Mutations in an antibody Fv designed against 3-dehydroquinate dehydratase

The target is 3-dehydroquinate dehydratase from Enterobacteriaceae, an enzyme of the shikimate pathway. The site spans several helices and their adjoining loops and strands, where small nonpolar side chains and exposed backbone lie among charged residues. All structures and binding changes described here are computed predictions, not experimental observations.

Target sequence: MTNAVTVKNITFQEGETLICVPLIGKTLDEILGNAHGLVDAGADIIEWRVDHFAQVREMAQVMAALAEIRGALKALPLLFTFRSKKEGGETELSDEAYFALNREAARSGLVDVIDIELFNDEAQIRALVDDAHAAGVKVIMSNHDFHKTPAQEDIIYRLRRMQDLGPICRRSR

Starting Fv: VH: QVQLVQSGAEVKKPGASVKVSCKAFGYTSTRVYFHWVRQAPGQGLEWVGWIIPGDGTTNYAQKFQGRVTMTRDTSISTAYMELSRLRSDDTAVYYCARNYKPDIGDHIWGQGTMVTVSS VL: DIQMTQSPSSVSASVGDRVTIACRASESAYVLVNWYQQRPGKAPQLLIYAAKKLESGVPSRFSGSGSGTDFTLTINSLQPEDFATYYCQQSYRSGPTFGGGTKLEIK

The two are predicted to dock like this:
Amino acid sequence: MTNAVTVKNITFQEGETLICVPLIGKTLDEILGNAHGLVDAGADIIEWRVDHFAQVREMAQVMAALAEIRGALKALPLLFTFRSKKEGGETELSDEAYFALNREAARSGLVDVIDIELFNDEAQIRALVDDAHAAGVKVIMSNHDFHKTPAQEDIIYRLRRMQDLGPICRRSR
Amino acid sequence: QVQLVQSGAEVKKPGASVKVSCKAFGYTSTRVYFHWVRQAPGQGLEWVGWIIPGDGTTNYAQKFQGRVTMTRDTSISTAYMELSRLRSDDTAVYYCARNYKPDIGDHIWGQGTMVTVSS
Amino acid sequence: DIQMTQSPSSVSASVGDRVTIACRASESAYVLVNWYQQRPGKAPQLLIYAAKKLESGVPSRFSGSGSGTDFTLTINSLQPEDFATYYCQQSYRSGPTFGGGTKLEIK
């Protein structure tokens, strides 16, 4: 399996470290097989790296998979992440498809957090943040250029204790 | 095990306000939506809005924007719905219901609160 | 908002019959549709969520199917306790809307 994913602490309590475990697979069967192994692993958050999903361009397939993944993970917090190819991910999407994917996932009520890459159109980012908040979904902002928008967006979470968790819970570009 | 108990029936005049409470008994996760749903006599179910008790975030149906306020008091595990400027067509049974966030089944409903608006 | 159109509005059936209730969404709700049972004077109770997943404690004679815009609740071999009103609900978007209901009556 791939290395650790970058974990953002969404709790403002200092010193608290969250264990985020990536969920990866090309097919729904692989994803569900991997998910079953994670339920007892002590993770605080499960990140579905949807960019690894072979059907990521098929919204109906993504939503059906998401419902099955939600069922397999039960109540475990779920972070929905499409990591674009420019940020080290597996799949390329048009800007329109990227925003549609994240918007539909946020609206679904099946995810707790979405990841938004900051190297995107600011008006579309704001609209997506509004959609997520309207659904009670939290937002993690990611990219290496945090200086441009942090004061006006959802809270940029400071990762606590990433070096303490090692490769399983840390993944940077 | 988890139970939602709502406040008693209310009779109100047009123009007044009503505040309905919904108290949770037993263990309840903070990762939930508390929905309010109403049902006019002989009619179907109509969603009014939800509140997330953990942070107080709300979302209201467009029809009720500006007239409904949903709040909670986490110290007593109670959610509230206040509807203002009441009209006769607000006469309904008002239910609270708890869904997990995310939806994994296990929906729990309160017993309902009859609100009657008449002159 | 996604409108849910439920049919039929009522059904008359006998114990032992098989009943099918349909629900159509005005736009795709994917698989995110719930089904509820409501007895007279009582609060609704969840039967099925995510189109086909049976709530704990619900008898296996209940089943759900569908995706996209067309959804079906099926009750096999009706029992006396199944005579009630049934509602579908889309759970995809905030503002989860209900169908108009189907009243299932004893013949």

Binder residues are marked HC (heavy chain) or LC (light chain), and unmarked residues belong to the target. Numbering is sequential along each chain. Each variant is made from the working design, the best one up to that point.

LC Tyr30Glu + LC Leu32Ile alters CDR-L1, where the tyrosine lies against Met59, Ala60 and Met63, and the leucine against Ser108 and Leu110. The mutations are predicted to make the Fv bind far worse and are dropped. No reliable complex emerges, but a carboxylate plausibly suits this nonpolar helical patch poorly, and isoleucine's branching may also disturb the fit.

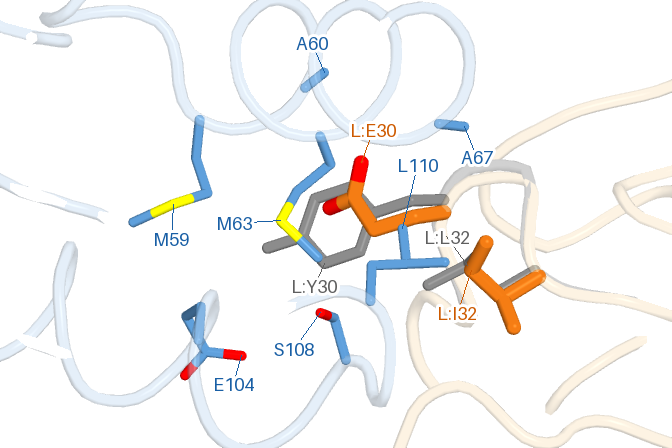
LC Tyr30Glu + LC Leu32Ile is overlaid on the earlier pose, with old side chains gray, new ones orange, and target residues including Met59, Met63 and Leu110 blue. Each close-up shows one of several predicted models, with close polar atoms joined by dashes; the text counts only contacts that most of the models share.

HC Asp55Glu + LC Ser91Tyr changes a CDR-H2 aspartate salt-bridged to Lys138 and a CDR-L3 serine that grazes Ser108. Predicted binding trails that of the working design, which stays. The new contacts are uncertain. A longer acid may misalign the salt bridge, or the tyrosine may lack room.

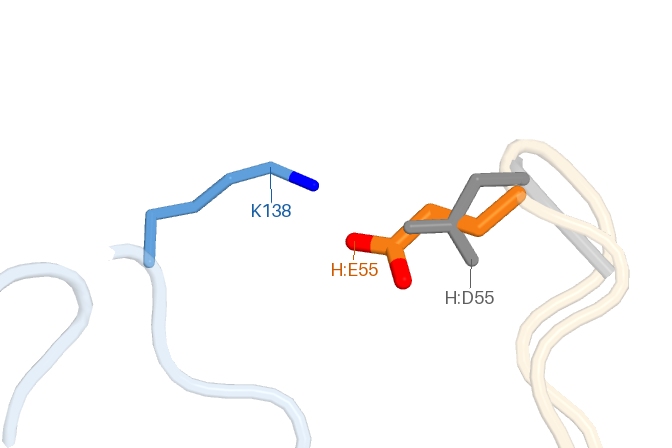
HC Asp55Glu is overlaid on the earlier pose beside Lys138.

HC Asp55Tyr + LC Ser94Phe replaces the same aspartate and a CDR-L3 serine in marginal contact with Arg107 and Ala134. The computed result is much poorer binding, and neither mutation is kept. The variant cannot be placed with confidence. Tyrosine lacks the charge to pair with Lys138, and either new ring could crowd the interface.

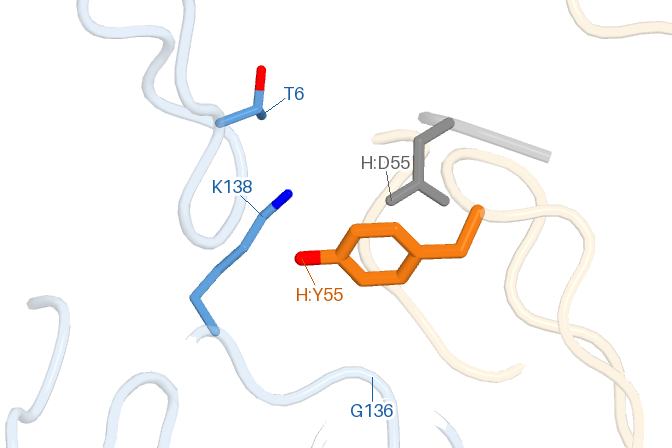
HC Asp55Tyr is shown with Thr6, Gly136 and Lys138.

HC Gly54Ser + LC Tyr92Phe changes a CDR-H2 glycine without lasting target contact and a CDR-L3 tyrosine that lies against Glu104, Arg107 and Ser108 and hydrogen-bonds to Glu104. Compared with the working design, this variant is the stronger predicted binder, and it takes over. Phenylalanine keeps the packing without the hydrogen bond, while HC Asn59 loses its bond to the Ala134 backbone. The hydroxyl thus seems dispensable, although the contacts do not explain the gain or assign it to either mutation.

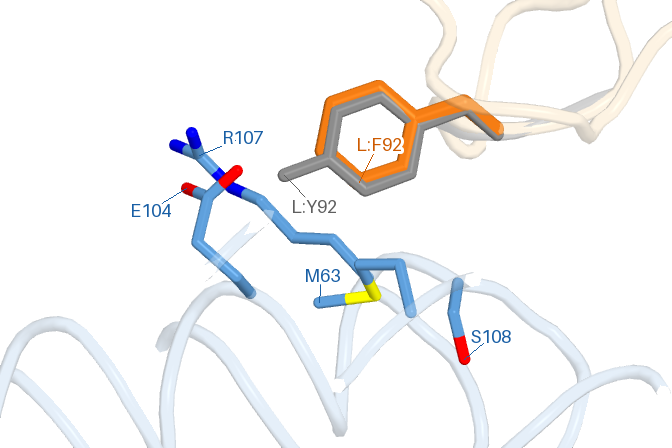
LC Tyr92Phe is shown with Met63, Glu104, Arg107 and Ser108.

HC Asp103His + LC Tyr30Ile replaces a CDR-H3 aspartate whose backbone bonds to that of Gly109, along with the tyrosine on the Met59 patch, which now also hydrogen-bonds to Glu104. In the model, the pair makes the Fv bind far worse, so it is discarded. No dependable structure results. Isoleucine is nonpolar but may lack the ring's reach, though the histidine could also be responsible.

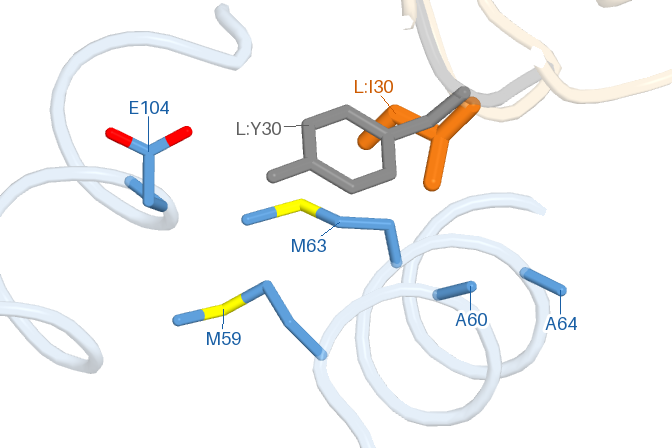
LC Tyr30Ile is overlaid on the earlier pose near Met59, Ala60, Met63 and Glu104.

HC Asn59Asp + LC Leu32Phe changes a CDR-H2 asparagine that brushes Ala134 and the leucine resting on Ser108 and Leu110. Expected binding falls far behind that of the working design, which is retained. With the binding geometry unresolved, possible causes are an acid near backbone carbonyls and a ring too large for the leucine's space.

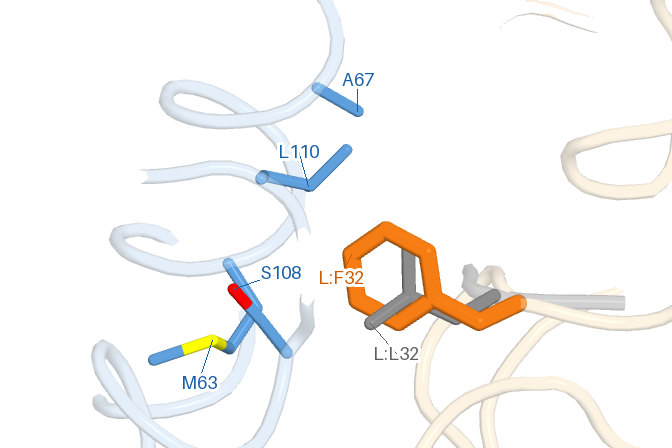
LC Leu32Phe is shown with Met63, Ala67, Ser108 and Leu110.

HC Ser29Tyr + HC Lys101His changes a CDR-H1 serine with no persistent contact and a CDR-H3 lysine hydrogen-bonded to the Gly136 backbone. The prediction is greatly improved binding, and both mutations are carried forward. The tyrosine makes no lasting contact, and the histidine only grazes Ala75. Elsewhere, HC Arg31 gains contact with Lys8 and a bond to the Gly136 backbone, HC Asn59 regains its Ala134 bond, and the charge of LC Arg93 no longer lies close to Arg107. Some packing against Arg70 and Glu104 is lost. The benefit may come from a resettling of the whole interface, with neither mutation's share isolated.

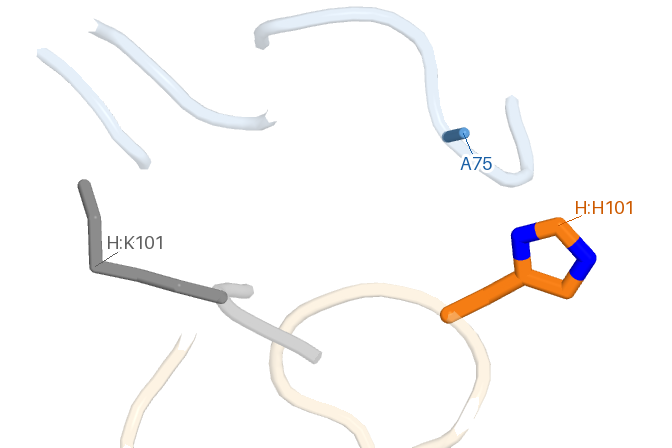
HC Lys101His is shown near Ala75, with the old binder overlaid on the new pose.

HC Arg31His + HC Trp50Tyr replaces a CDR-H1 arginine that spans Thr6, Val7, Lys8 and Lys138 and bonds to the Lys8 and Gly136 backbone, plus a CDR-H2 tryptophan covering Ala134 and Ala135. This variant is modelled as much the weaker binder and is set aside. Its contacts cannot be assigned reliably. The smaller tyrosine may cover the alanines less well, and histidine lacks arginine's reach.

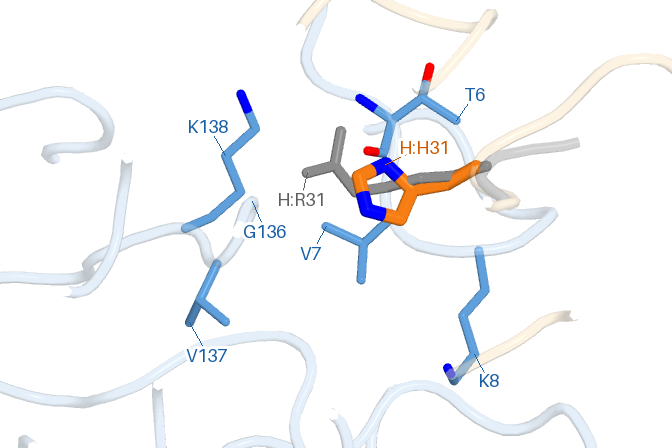
HC Arg31His is overlaid on the earlier pose near Thr6, Lys8, Gly136 and Lys138.

HC Trp50Leu + LC Arg93Lys changes that tryptophan and a CDR-L3 arginine that contacts Gly109 and Ala135 and shares a backbone hydrogen bond with Arg107. These mutations are predicted to make binding far worse and are not kept. Leucine has no stable hold on the target, lysine retains only the backbone bond, and HC Asn59 loses its Ala134 bond. Alanines offer little surface, so a broad indole is probably needed to reach them, though lost packing at LC position 93 may contribute.

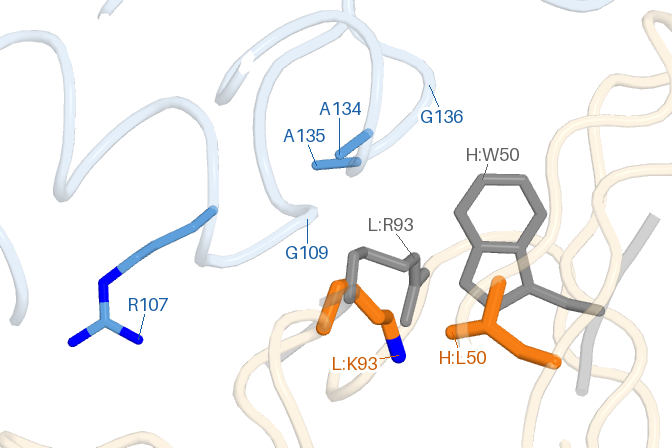
HC Trp50Leu + LC Arg93Lys is shown with Arg107, Gly109, Ala134 and Ala135.

HC Asp103Gly + LC Arg93Asn replaces the CDR-H3 aspartate, now just brushing Leu110, and the same arginine. Computed binding surpasses that of the working design, and both mutations are adopted. Glycine lightly contacts Ala67, Arg70, Gly71 and Leu110. Asparagine keeps the Gly109 and Ala135 packing, with its backbone now bonded to that of Ser108. HC His101 gains contact with Leu110 and a hydrogen bond to Asp112, and HC Asn59 settles against Ala134. Smaller, neutral residues may let both loops seat more closely, with less positive charge near Arg107.

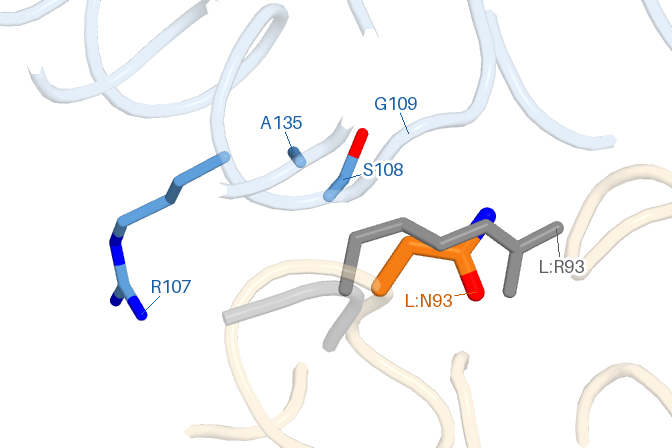
LC Arg93Asn is shown with Arg107, Ser108, Gly109 and Ala135.

HC Arg31Gly + HC Ile104Ala removes the arginine that contacts Lys8 and bonds to the Gly136 backbone near Lys138, and shortens a CDR-H3 isoleucine lying against Arg70 and Lys74. The variant is predicted to be neither appreciably stronger nor weaker, so the working design stands. Glycine skims Lys8 and Asn9, and alanine keeps only Arg70. HC Thr30 and HC Tyr100 gain hydrogen bonds to Asn9 and Lys8, respectively, while HC Trp50 and HC Asn59 lose some packing. The new bonds and relief of repulsion from Lys138 may offset the losses.

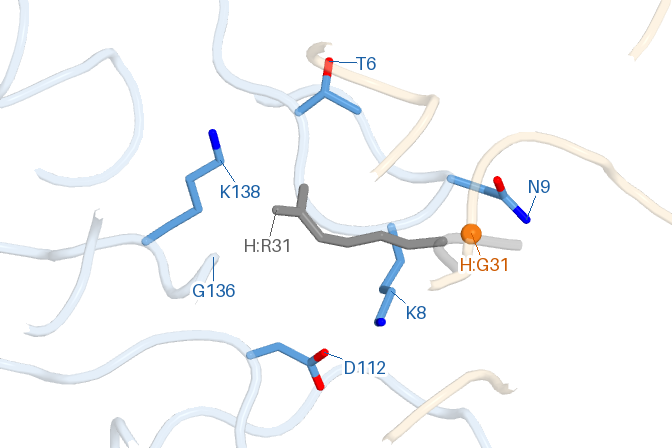
HC Arg31Gly is shown with Lys8, Asn9, Gly136 and Lys138.

HC Gly103Val + LC Tyr30Met changes the glycine near Ala67, Arg70, Gly71 and Leu110 and the tyrosine that engages Met59, Ala60, Met63 and Glu104. The modelled outcome is much poorer binding, and the pair is rejected. No trustworthy pose is available. Methionine offers neither a flat ring nor a hydroxyl for Glu104, and valine may crowd the nearby helix, so either could account for the loss.

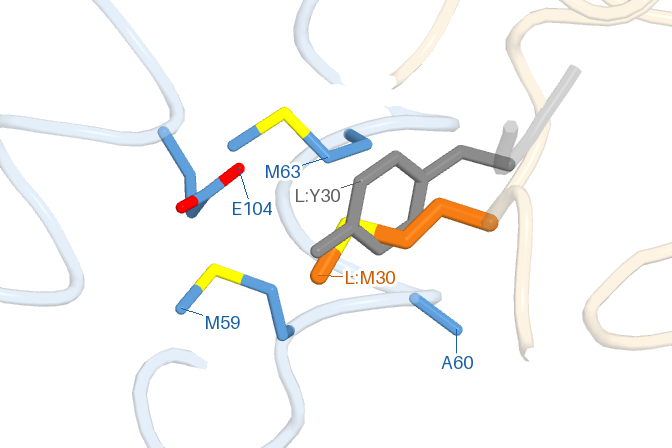
LC Tyr30Met is shown with Met59, Ala60, Met63 and Glu104.

LC Ser91Gly + LC Ser94Thr changes one serine that grazes Ser108 and another that now rests on Arg107 and bonds to its backbone through both main chain and side chain. The mutations are expected to make the Fv bind worse and are dropped. Glycine still grazes Ser108, while threonine contacts Arg107 and Ala135 without the hydrogen bonds. Other contacts shift in both directions. The added methyl may spoil the bonding geometry, or glycine may loosen the loop.

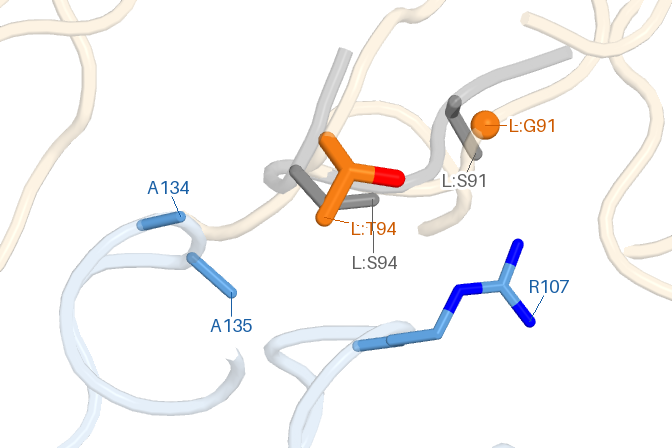
LC Ser91Gly + LC Ser94Thr is shown with Arg107, Ala134 and Ala135.

HC Pro53Phe + HC Asp106Phe alters CDR-H2 and CDR-H3 residues that have no regular contact with the target. Predicted binding trails that of the working design, which remains. Neither phenylalanine engages the target. Backbone bonds appear elsewhere, but HC Trp50 loses Gly136 and HC Asn59 loses Ala134, suggesting an indirect effect on loop shape.

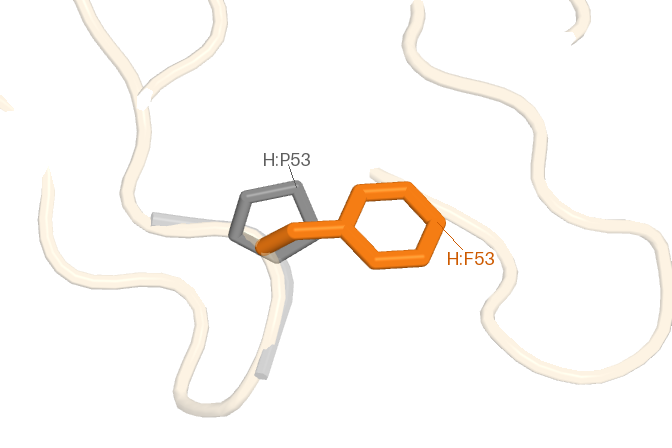
HC Pro53Phe is shown with no target residue close enough to draw.

HC His101Lys + LC Phe92Tyr restores two starting residues. The histidine now hydrogen-bonds to Lys8, Arg70 and Asp112 and lies against Lys8, Arg70 and Leu110, while the phenylalanine rests on Arg107 and Ser108. The computed result is poorer binding, and neither reversion is kept. Lysine forms a salt bridge with Asp112 and bonds to the Gly109 and Val111 backbone. The restored tyrosine bonds to Glu104, which LC Tyr30 gives up. A positive charge beside Lys8 and Arg70, or competition for Glu104, may outweigh the new bonds.

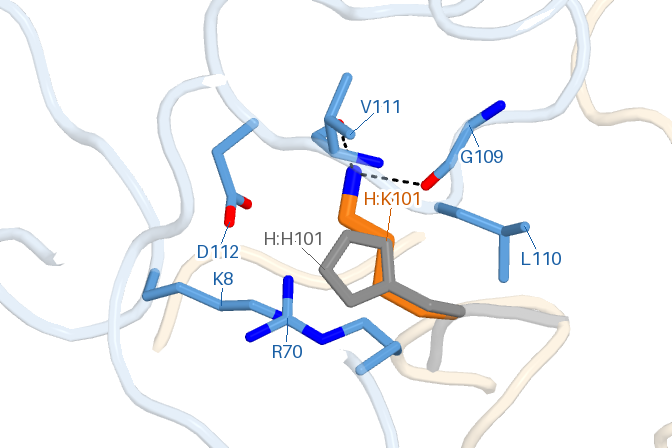
HC His101Lys is shown with Lys8, Arg70, Leu110 and Asp112.

HC Thr57Asp + LC Asn93Asp changes a CDR-H2 threonine lightly touching His133 and Lys138 and the asparagine that contacts Gly109, Ala135 and the Ser108 backbone. This variant is the weaker predicted binder and is not adopted. HC Asp57 only brushes Lys138. LC Asp93 trades the asparagine's contacts for a salt bridge with Arg107, and HC contacts with Ala134, Leu110 and Lys74 are lost. The charge pair apparently does not repay the loss of close fit.

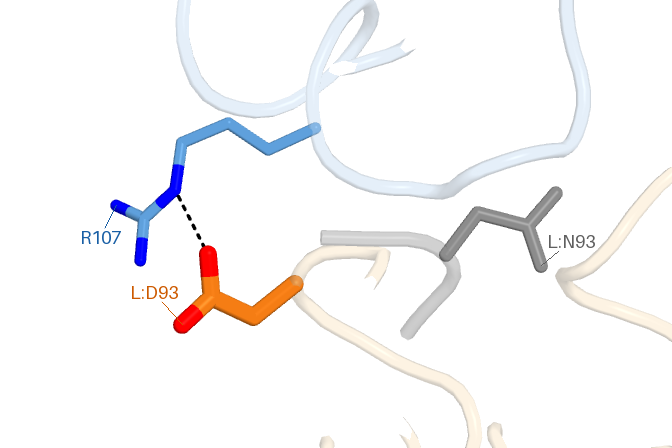
LC Asn93Asp is shown beside Arg107, with the old binder overlaid on the new pose.

The best design overall carries HC Ser29Tyr + HC Gly54Ser + HC Lys101His + HC Asp103Gly + LC Tyr92Phe + LC Arg93Asn. It is predicted to bind far better than the starting Fv, with a confidently modelled interface.

Final Fv: VH: QVQLVQSGAEVKKPGASVKVSCKAFGYTYTRVYFHWVRQAPGQGLEWVGWIIPSDGTTNYAQKFQGRVTMTRDTSISTAYMELSRLRSDDTAVYYCARNYHPGIGDHIWGQGTMVTVSS VL: DIQMTQSPSSVSASVGDRVTIACRASESAYVLVNWYQQRPGKAPQLLIYAAKKLESGVPSRFSGSGSGTDFTLTINSLQPEDFATYYCQQSFNSGPTFGGGTKLEIK

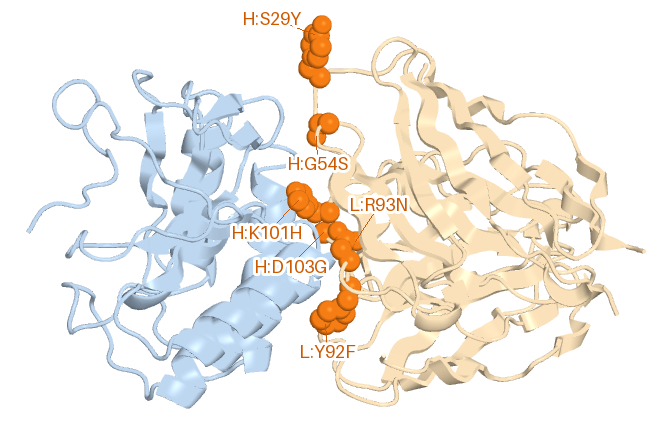
The final complex has the target in pale blue, the binder in pale orange, and side chains that differ from the start as orange spheres.

The predictions favor broad aromatic side chains on this target's nonpolar patches: LC Tyr30 on Met59, Ala60 and Met63, with its hydroxyl reaching Glu104, and HC Trp50 on Ala134, Ala135 and Gly136. Along Arg107 to Leu110, they favor nonpolar packing from LC Leu32, LC Phe92 and HC Pro102, with small, neutral LC Asn93 and LC Ser94 bonding to exposed backbone. Among Lys8, Arg70 and Asp112, they favor HC His101, which can hydrogen-bond while uncharged, accompanied by a compact HC Gly103. HC Asp55 pairs with Lys138, and the untested LC Lys53 with Glu68. The side chains of HC Arg31 and HC Ile104 appear dispensable when trimmed together.

Because every mutation was made in a pair, these preferences remain inferences. The predictions disfavor replacing LC Tyr30 or HC Trp50, reshaping LC Leu32 or HC Asp55, enlarging small residues close to the target, putting bulky rings at supporting loop positions, and adding a salt bridge at the expense of existing packing.